Engineer: The target is a cysteine hydrolase from Xanthomonadaceae: MPKLALLIVDVINHFAFDGARALAAAADAIHAPLRALRDRFDAAGLPVIYANDNWTDWHGGFPDLVASSLALGGTSARLAERLAPEDGHFYVLKPKHSAFMATALPVLLQQLDVDRLAIAGIAADSCVLATAIDAHMRDYRLWVPSDCTAARTPALKRAALHVLRYTCRAEVRPVRGGADPFGIRGAGATGSAPT

The starting design is a 92-residue minibinder: SGPFDFGIEDDEDRKEDTTEVFIVLVLQFLNNRESPAAVKWFKEVIMQLFDQQDVDEEEELKKAREELGMTDEEYEESLKFLKETDEERKRR

In silico complex, binder last:
Amino acid sequence: MPKLALLIVDVINHFAFDGARALAAAADAIHAPLRALRDRFDAAGLPVIYANDNWTDWHGGFPDLVASSLALGGTSARLAERLAPEDGHFYVLKPKHSAFMATALPVLLQQLDVDRLAIAGIAADSCVLATAIDAHMRDYRLWVPSDCTAARTPALKRAALHVLRYTCRAEVRPVRGGADPFGIRGAGATGSAPT
Amino acid sequence: SGPFDFGIEDDEDRKEDTTEVFIVLVLQFLNNRESPAAVKWFKEVIMQLFDQQDVDEEEELKKAREELGMTDEEYEESLKFLKETDEERKRR
Repeated sequence: MPKLALLIVDVINHFAFDGARALAAAADAIHAPLRALRDRFDAAGLPVIYANDNWTDWHGGFPDLVASSLALGGTSARLAERLAPEDGHFYVLKPKHSAFMATALPVLLQQLDVDRLAIAGIAADSCVLATAIDAHMRDYRLWVPSDCTAARTPALKRAALHVLRYTCRAEVRPVRGGADPFGIRGAGATGSAPT
Repeated sequence: SGPFDFGIEDDEDRKEDTTEVFIVLVLQFLNNRESPAAVKWFKEVIMQLFDQQDVDEEEELKKAREELGMTDEEYEESLKFLKETDEERKRR
């Protein structure tokens, strides 16, 4: 029976690039609704998968990435404290913008029998959008909750949401509005898609 | 893939919305251009944007260059892609 999964993109982050300060501030603003969404997936027994750029230059695993982010302090540490993977969560390290490019994600999603993705994280106009485009081309149905993604400017976020909604056919309604387009509660009860 | 709807209304924000969508699509091309499947997809999306909106490719790409901080190489590559995409659209 096909499942819904949550894909969390790049929230474990060093913010070590040009323009990072604005993105870090915007990312801080989404942590609470993103955590609420993750809690709903965990409570439903549905898969949660992290896809993250490798800030440790390929010399460690995901736990090392979390540790280095905590050590940096600031927004990096706050996001890691609030959102780092826990037991039972999955993760992949990605070399490119899309979480699908040169990662185990396609194989993992097939093994988990996933056909629908909720995608959250940063940046809405960059890694999140690239990942959503790849997922759309692979025929996944998509939900990118607007309060669970961030960009460095409101204009870039608005533009990314336009492309997601209208060209990727993604649902973009926010978690705070009570949206449940894939029926998380129903899917978790049977371990299958609600229909 | 089916037709794309960009959600751009025929109102006073139409040009700004078109510019914002265009900038994001150029960014996605630049970020994913080593994938032939992604390039094929972006070509189809951009052709449909051109069918639905009156886009001055060079004017909009200059705005994207400034917003994205594109290098000369990125600009020229994007311009070539957009011109080839529009020429293919016109032949269909």

What does the site look like?

Analyst: It is mostly helical, with target residues L129, A130, I133 and M137 on one stretch and R158, A159, H162, V163, Y166 and T167 on another. Target loops add K96, H97, D125, S126 and R152. The binder meets this surface mainly with its first two helices and its N-terminal loop. Every structure and binding outcome here is computed, and none is measured.

Engineer: After Q28L and N31A, both in helix 1, how well does the binder bind?

Analyst: Probably less well than before. In the starting design, Q28 hydrogen-bonds to the backbone of target D125 and A130, while N31 rests against target H97. Leucine cannot make those side-chain bonds, but the variant cannot be placed reliably, and either mutation could be responsible. The start remains the parent, the design to beat.

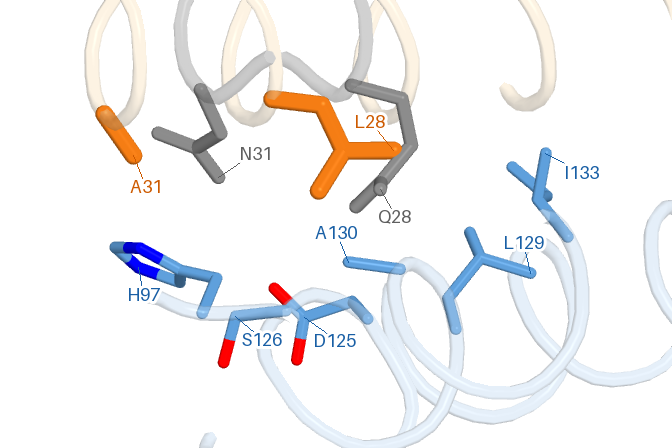
Q28L and N31A near target H97, D125, A130 and I133, with old side chains gray, new ones orange and target residues blue. The close-ups each come from a single predicted structure, whose polar contacts are dashed; the description keeps to bonds found in a majority of the models.

Engineer: In which direction does F6A shift affinity?

Analyst: Downward; affinity likely drops. F6, in the binder's N-terminal loop, only grazes target H162, Y166 and T167. The alanine design has no dependable pose, and such light contacts do little to explain the loss.

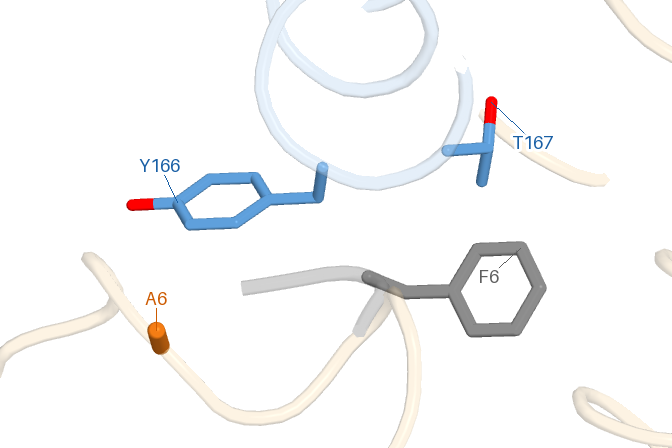
F6A, with the variant laid onto the parent's pose, beside target Y166 and T167.

Engineer: What do E20A and N31L together mean for target engagement?

Analyst: Probably much stronger engagement. In helix 1, E20 gives up a salt bridge to target R158 and contact with A159, and the smaller alanine sits against target A155. L31 lies against target H97 as the asparagine does, but offers a nonpolar surface. The binder's P3, F4 and F6 also gain contacts with target H162, while some others go, including binder E34's salt bridge to target K96. This design cannot divide the credit, and both mutations pass into the new parent.

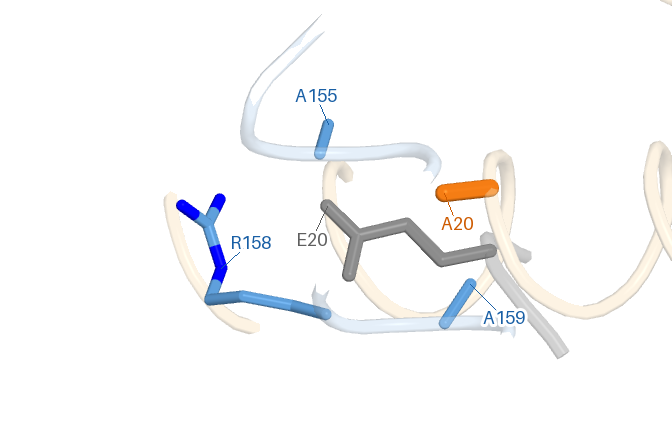
E20A beside target A155, R158 and A159.

Engineer: Is the D17L variant a weaker or stronger partner?

Analyst: Far stronger, the prediction says. This helix 1 position trades a salt bridge with target R158 for packing against the same residue, and binder D13 takes up a salt bridge there. Arginine has a hydrocarbon stem beneath its charged tip, which plausibly suits leucine. Binder L27 and L31 also gain contact with target D125 and S126, respectively. D17L joins the parent.

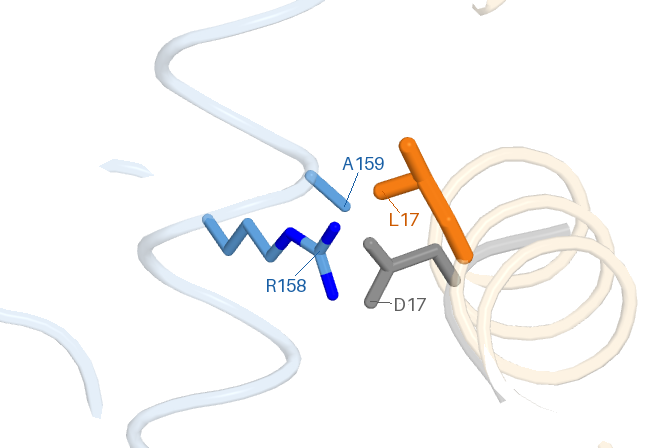
D17L beside target R158 and A159.

Engineer: Is the version with F4S and E67N a better binder than the parent?

Analyst: No, it is predicted to be poorer. The ring of F4, in the binder's loop, lies against target H162 and T167, whereas serine finds no lasting contact. In helix 3, E67 has a salt bridge and a backbone hydrogen bond to target R152, and asparagine makes only a hydrogen bond. Either loss could matter, and neither mutation is kept.

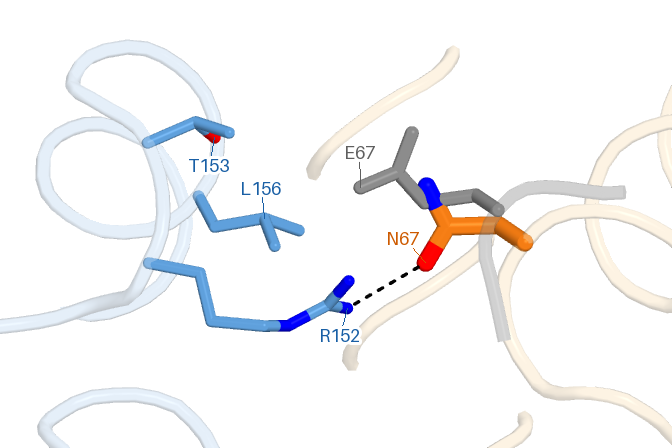
E67N beside target R152, T153 and L156.

Engineer: After F4T alone, how well does it bind?

Analyst: Probably less well than the parent. Threonine keeps none of the ring's contacts, and neighbouring binder P3 loses its backbone hydrogen bond to target H162 and its contact with Y166. Binder F6 and I8 make new contacts, apparently without compensating. A large side chain at position 4 seems to help seat the loop.

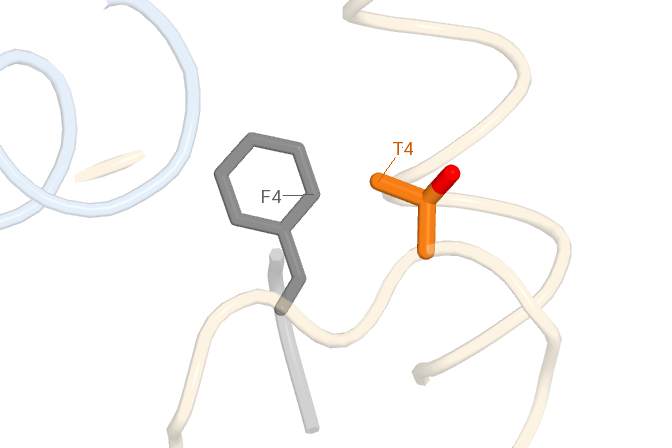
F4T, with the parent laid onto the new pose.

Engineer: Which way does D13R move affinity?

Analyst: Neither way; affinity is likely about unchanged. The salt bridge from this helix 1 position to target R158 disappears, and the new arginine has no stable partner on the target. Binder W41 gains contact with target H136. The bridge looks dispensable, though the parent keeps D13.

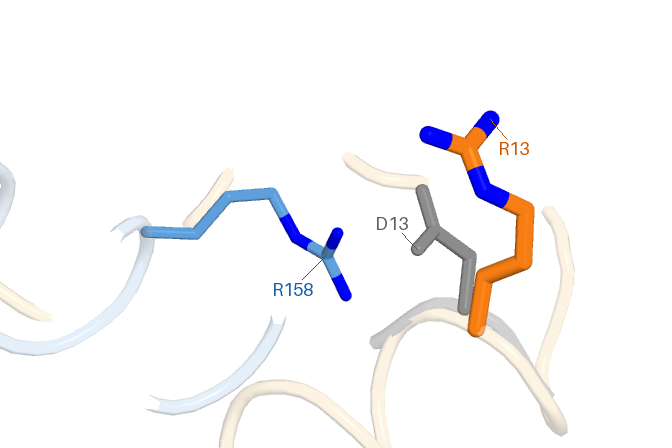
D13R beside target R158.

Engineer: What is the consequence of V21M for engagement?

Analyst: Probably much weaker engagement. V21, in helix 1, sits against target A159, and methionine extends to H162 and V163 as well. But binder L25 loses target V163, and binder L27 and L31 lose target D125 and S126. The longer side chain may wedge the helix out of position, gaining contacts at its neighbours' expense.

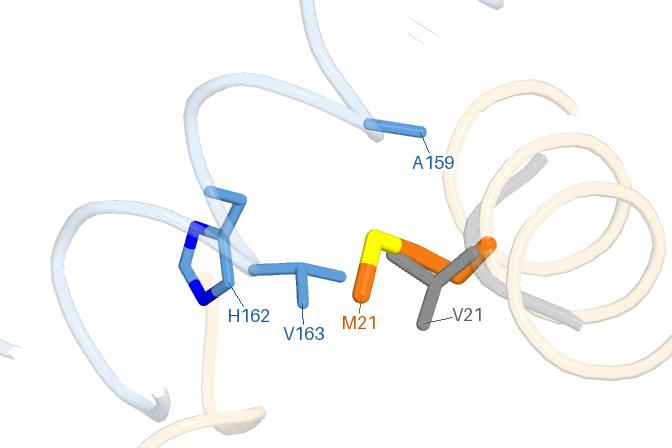
V21M beside target A159, H162 and V163.

Engineer: Does Q28I make a weaker or stronger partner?

Analyst: Much weaker, by the prediction. In this parent, Q28 hydrogen-bonds to the backbone of target D125, S126 and A130 while nestling against L129, A130 and I133. Isoleucine still touches L129 and I133 but makes none of those bonds. It probably leaves polar backbone groups covered and without a partner.

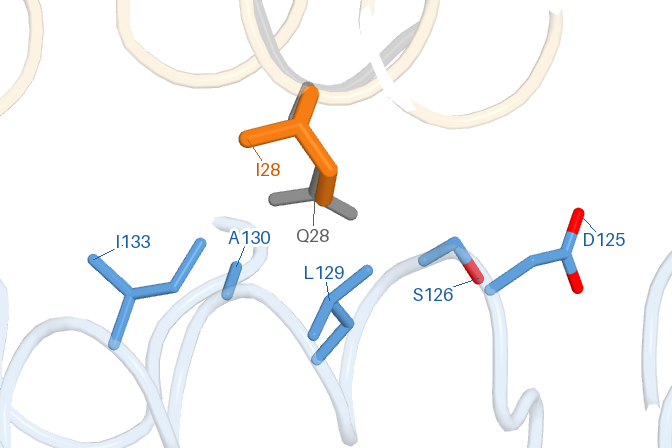
Q28I among target D125, S126, L129, A130 and I133.

Engineer: Does the V24L version bind better than the parent?

Analyst: No, it is expected to bind far more poorly. V24, in helix 1, touches target D125, and leucine also reaches L129, A159 and A160. Meanwhile binder L25 comes off target V163, and binder L27 comes off target D125 and S126. As at position 21, the likely trouble is too much bulk in a close fit.

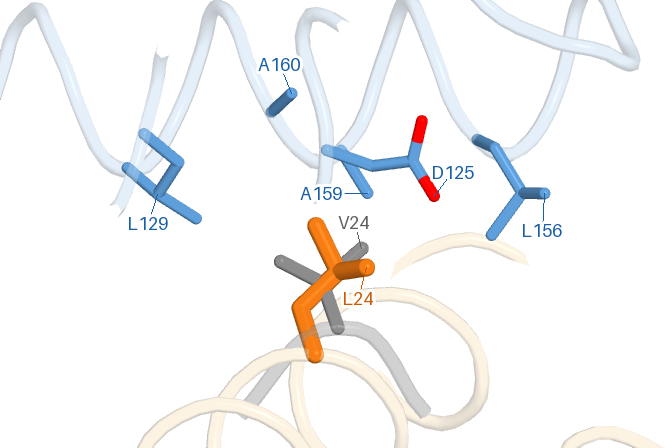
V24L among target D125, L129, L156, A159 and A160.

Engineer: After L31N, which restores the starting residue, how well does it bind?

Analyst: Probably far less well. L31 rests on target H97 and S126, whereas asparagine merely brushes target M101 and the binder adopts a different pose. This isolates position 31 and suggests that leucine's nonpolar packing holds helix 1 against the target loops. What E20A contributes alone stays unknown.

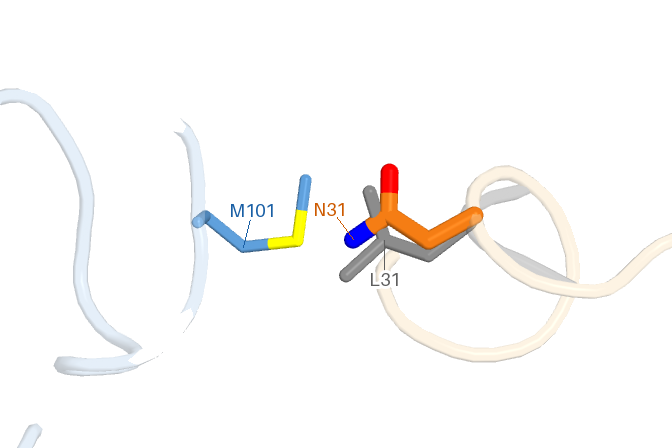
L31N near target M101, with the parent laid onto the new pose.

Engineer: In which direction does F4A take affinity?

Analyst: Downward; it likely falls. Alanine loses the ring's hold on target H162 and T167, and binder P3 again lets go of target H162 and Y166. Since a small nonpolar residue suffers as the small polar ones do, the missing ring is a better explanation than added polarity.

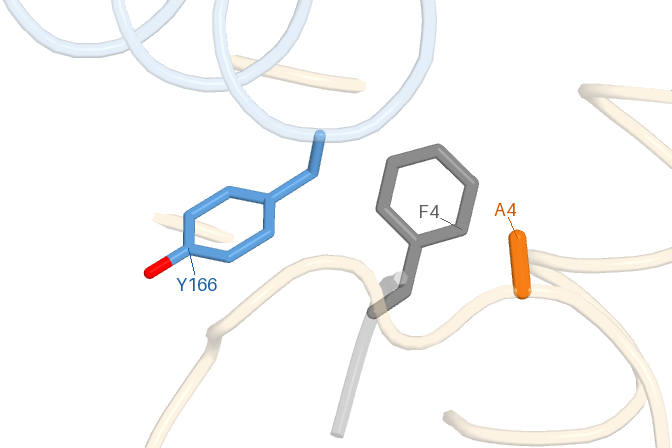
F4A near target Y166, with the parent laid onto the new pose.

Engineer: What do L27A and E57Y do to engagement?

Analyst: Probably nothing appreciable. Shortening L27 in helix 1 removes its contacts with target D125 and S126. Position 57, in helix 3, makes no persistent target contact as either residue. L27's packing seems expendable, unless the two mutations offset each other. The parent is unchanged.

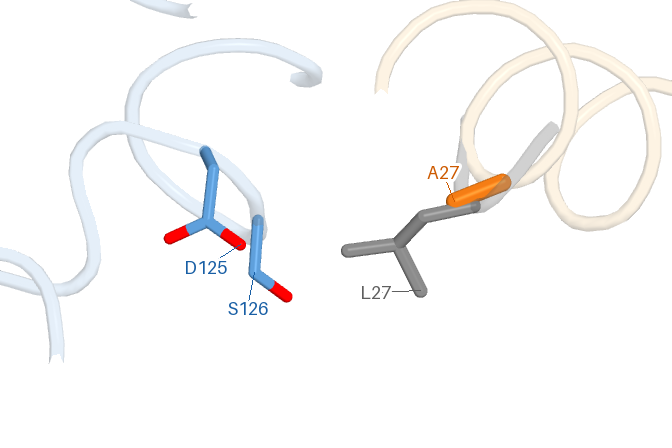
L27A beside target D125 and S126.

Engineer: With Q28L on its own, is the binder a weaker or stronger partner?

Analyst: Far weaker, as modelled. Like isoleucine, leucine keeps contact with target L129 and I133 but forfeits the hydrogen bonds to the target backbone. Two differently branched hydrophobic residues fare alike, which points to glutamine's amide as the missing ingredient.

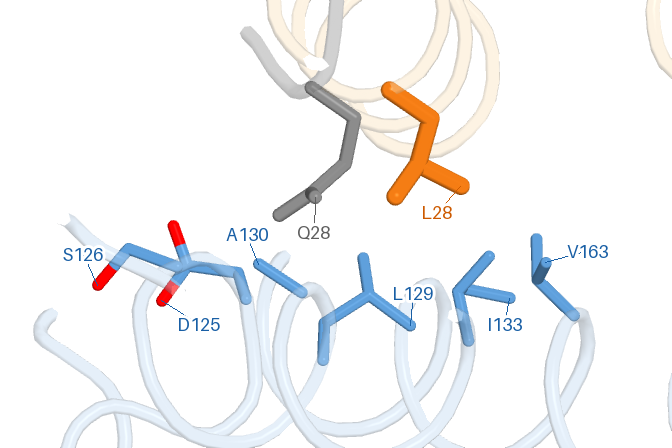
Q28L among target D125, S126, L129, A130, I133 and V163.

Engineer: Is the N32L version a better binder than the parent?

Analyst: Yes, it is predicted to be better. N32, in helix 1, hardly reaches target A130, while leucine settles against both A130 and I133. Binder A38 also gains contact with target M137, though binder L27 loses target D125. Leucine probably covers this nonpolar patch better than a polar amide can. N32L is carried forward.

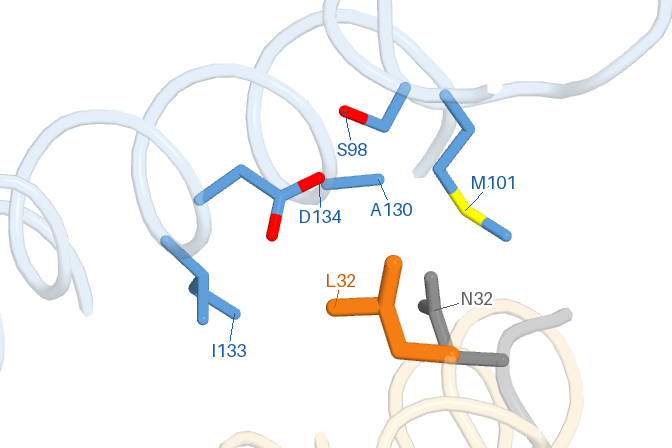
N32L among target S98, M101, A130, I133 and D134.

Engineer: After Q28R, how well does that parent bind?

Analyst: Probably much less well. Glutamine's hydrogen bonds and packing both vanish, and arginine establishes no consistent target contact. Arginine can donate hydrogen bonds, so polarity alone seems insufficient; it may be too long, or its charge too costly to bury.

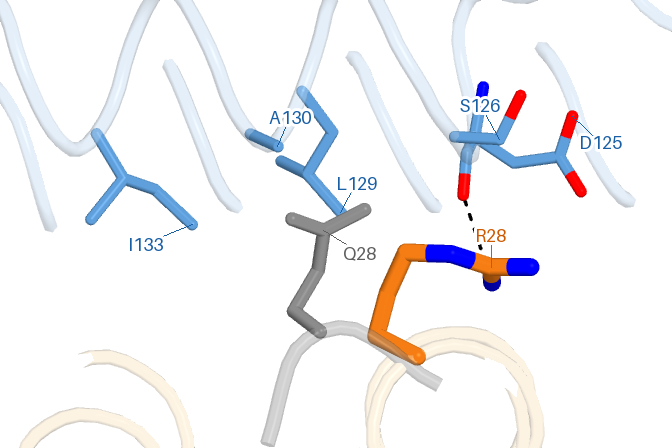
Q28R among target D125, S126, L129, A130 and I133.

Engineer: Which design comes out best overall?

Analyst: The one carrying D17L, E20A, N31L and N32L: SGPFDFGIEDDEDRKELTTAVFIVLVLQFLLLRESPAAVKWFKEVIMQLFDQQDVDEEEELKKAREELGMTDEEYEESLKFLKETDEERKRR

It is predicted to bind far better than the start, and its interface is modelled with confidence.

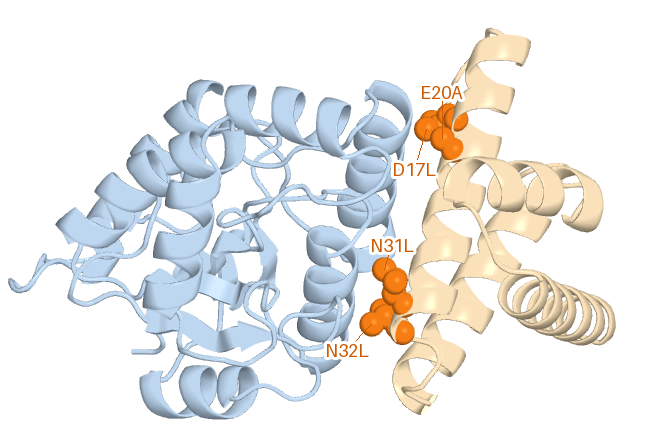
The whole final complex, with the target pale blue, the binder pale orange and side chains that differ from the start as orange spheres.

Engineer: What does this target want from a binder?

Analyst: The predictions favor a largely nonpolar face on helix 1 around one well-fitted polar residue, Q28, which bonds to the target backbone. They favor leucine at binder position 17 against target R158, at 31 against target H97 and S126, and at 32 against target A130 and I133. Valine suits binder positions 21 and 24, and alanine is at least tolerated at 20. In the binder's loop, they favor phenylalanine at 4 and 6, beside target H162. Binder W41, F42 and V45 in helix 2 cover the area around target I133 and T167, though no mutation tests them.

They disfavor replacing Q28 with leucine, isoleucine or arginine, enlarging V21 or V24, shrinking the loop's aromatic residues, and returning position 31 to asparagine. Salt bridges to target R158 appear to matter less than nonpolar packing that fits without displacing its neighbours.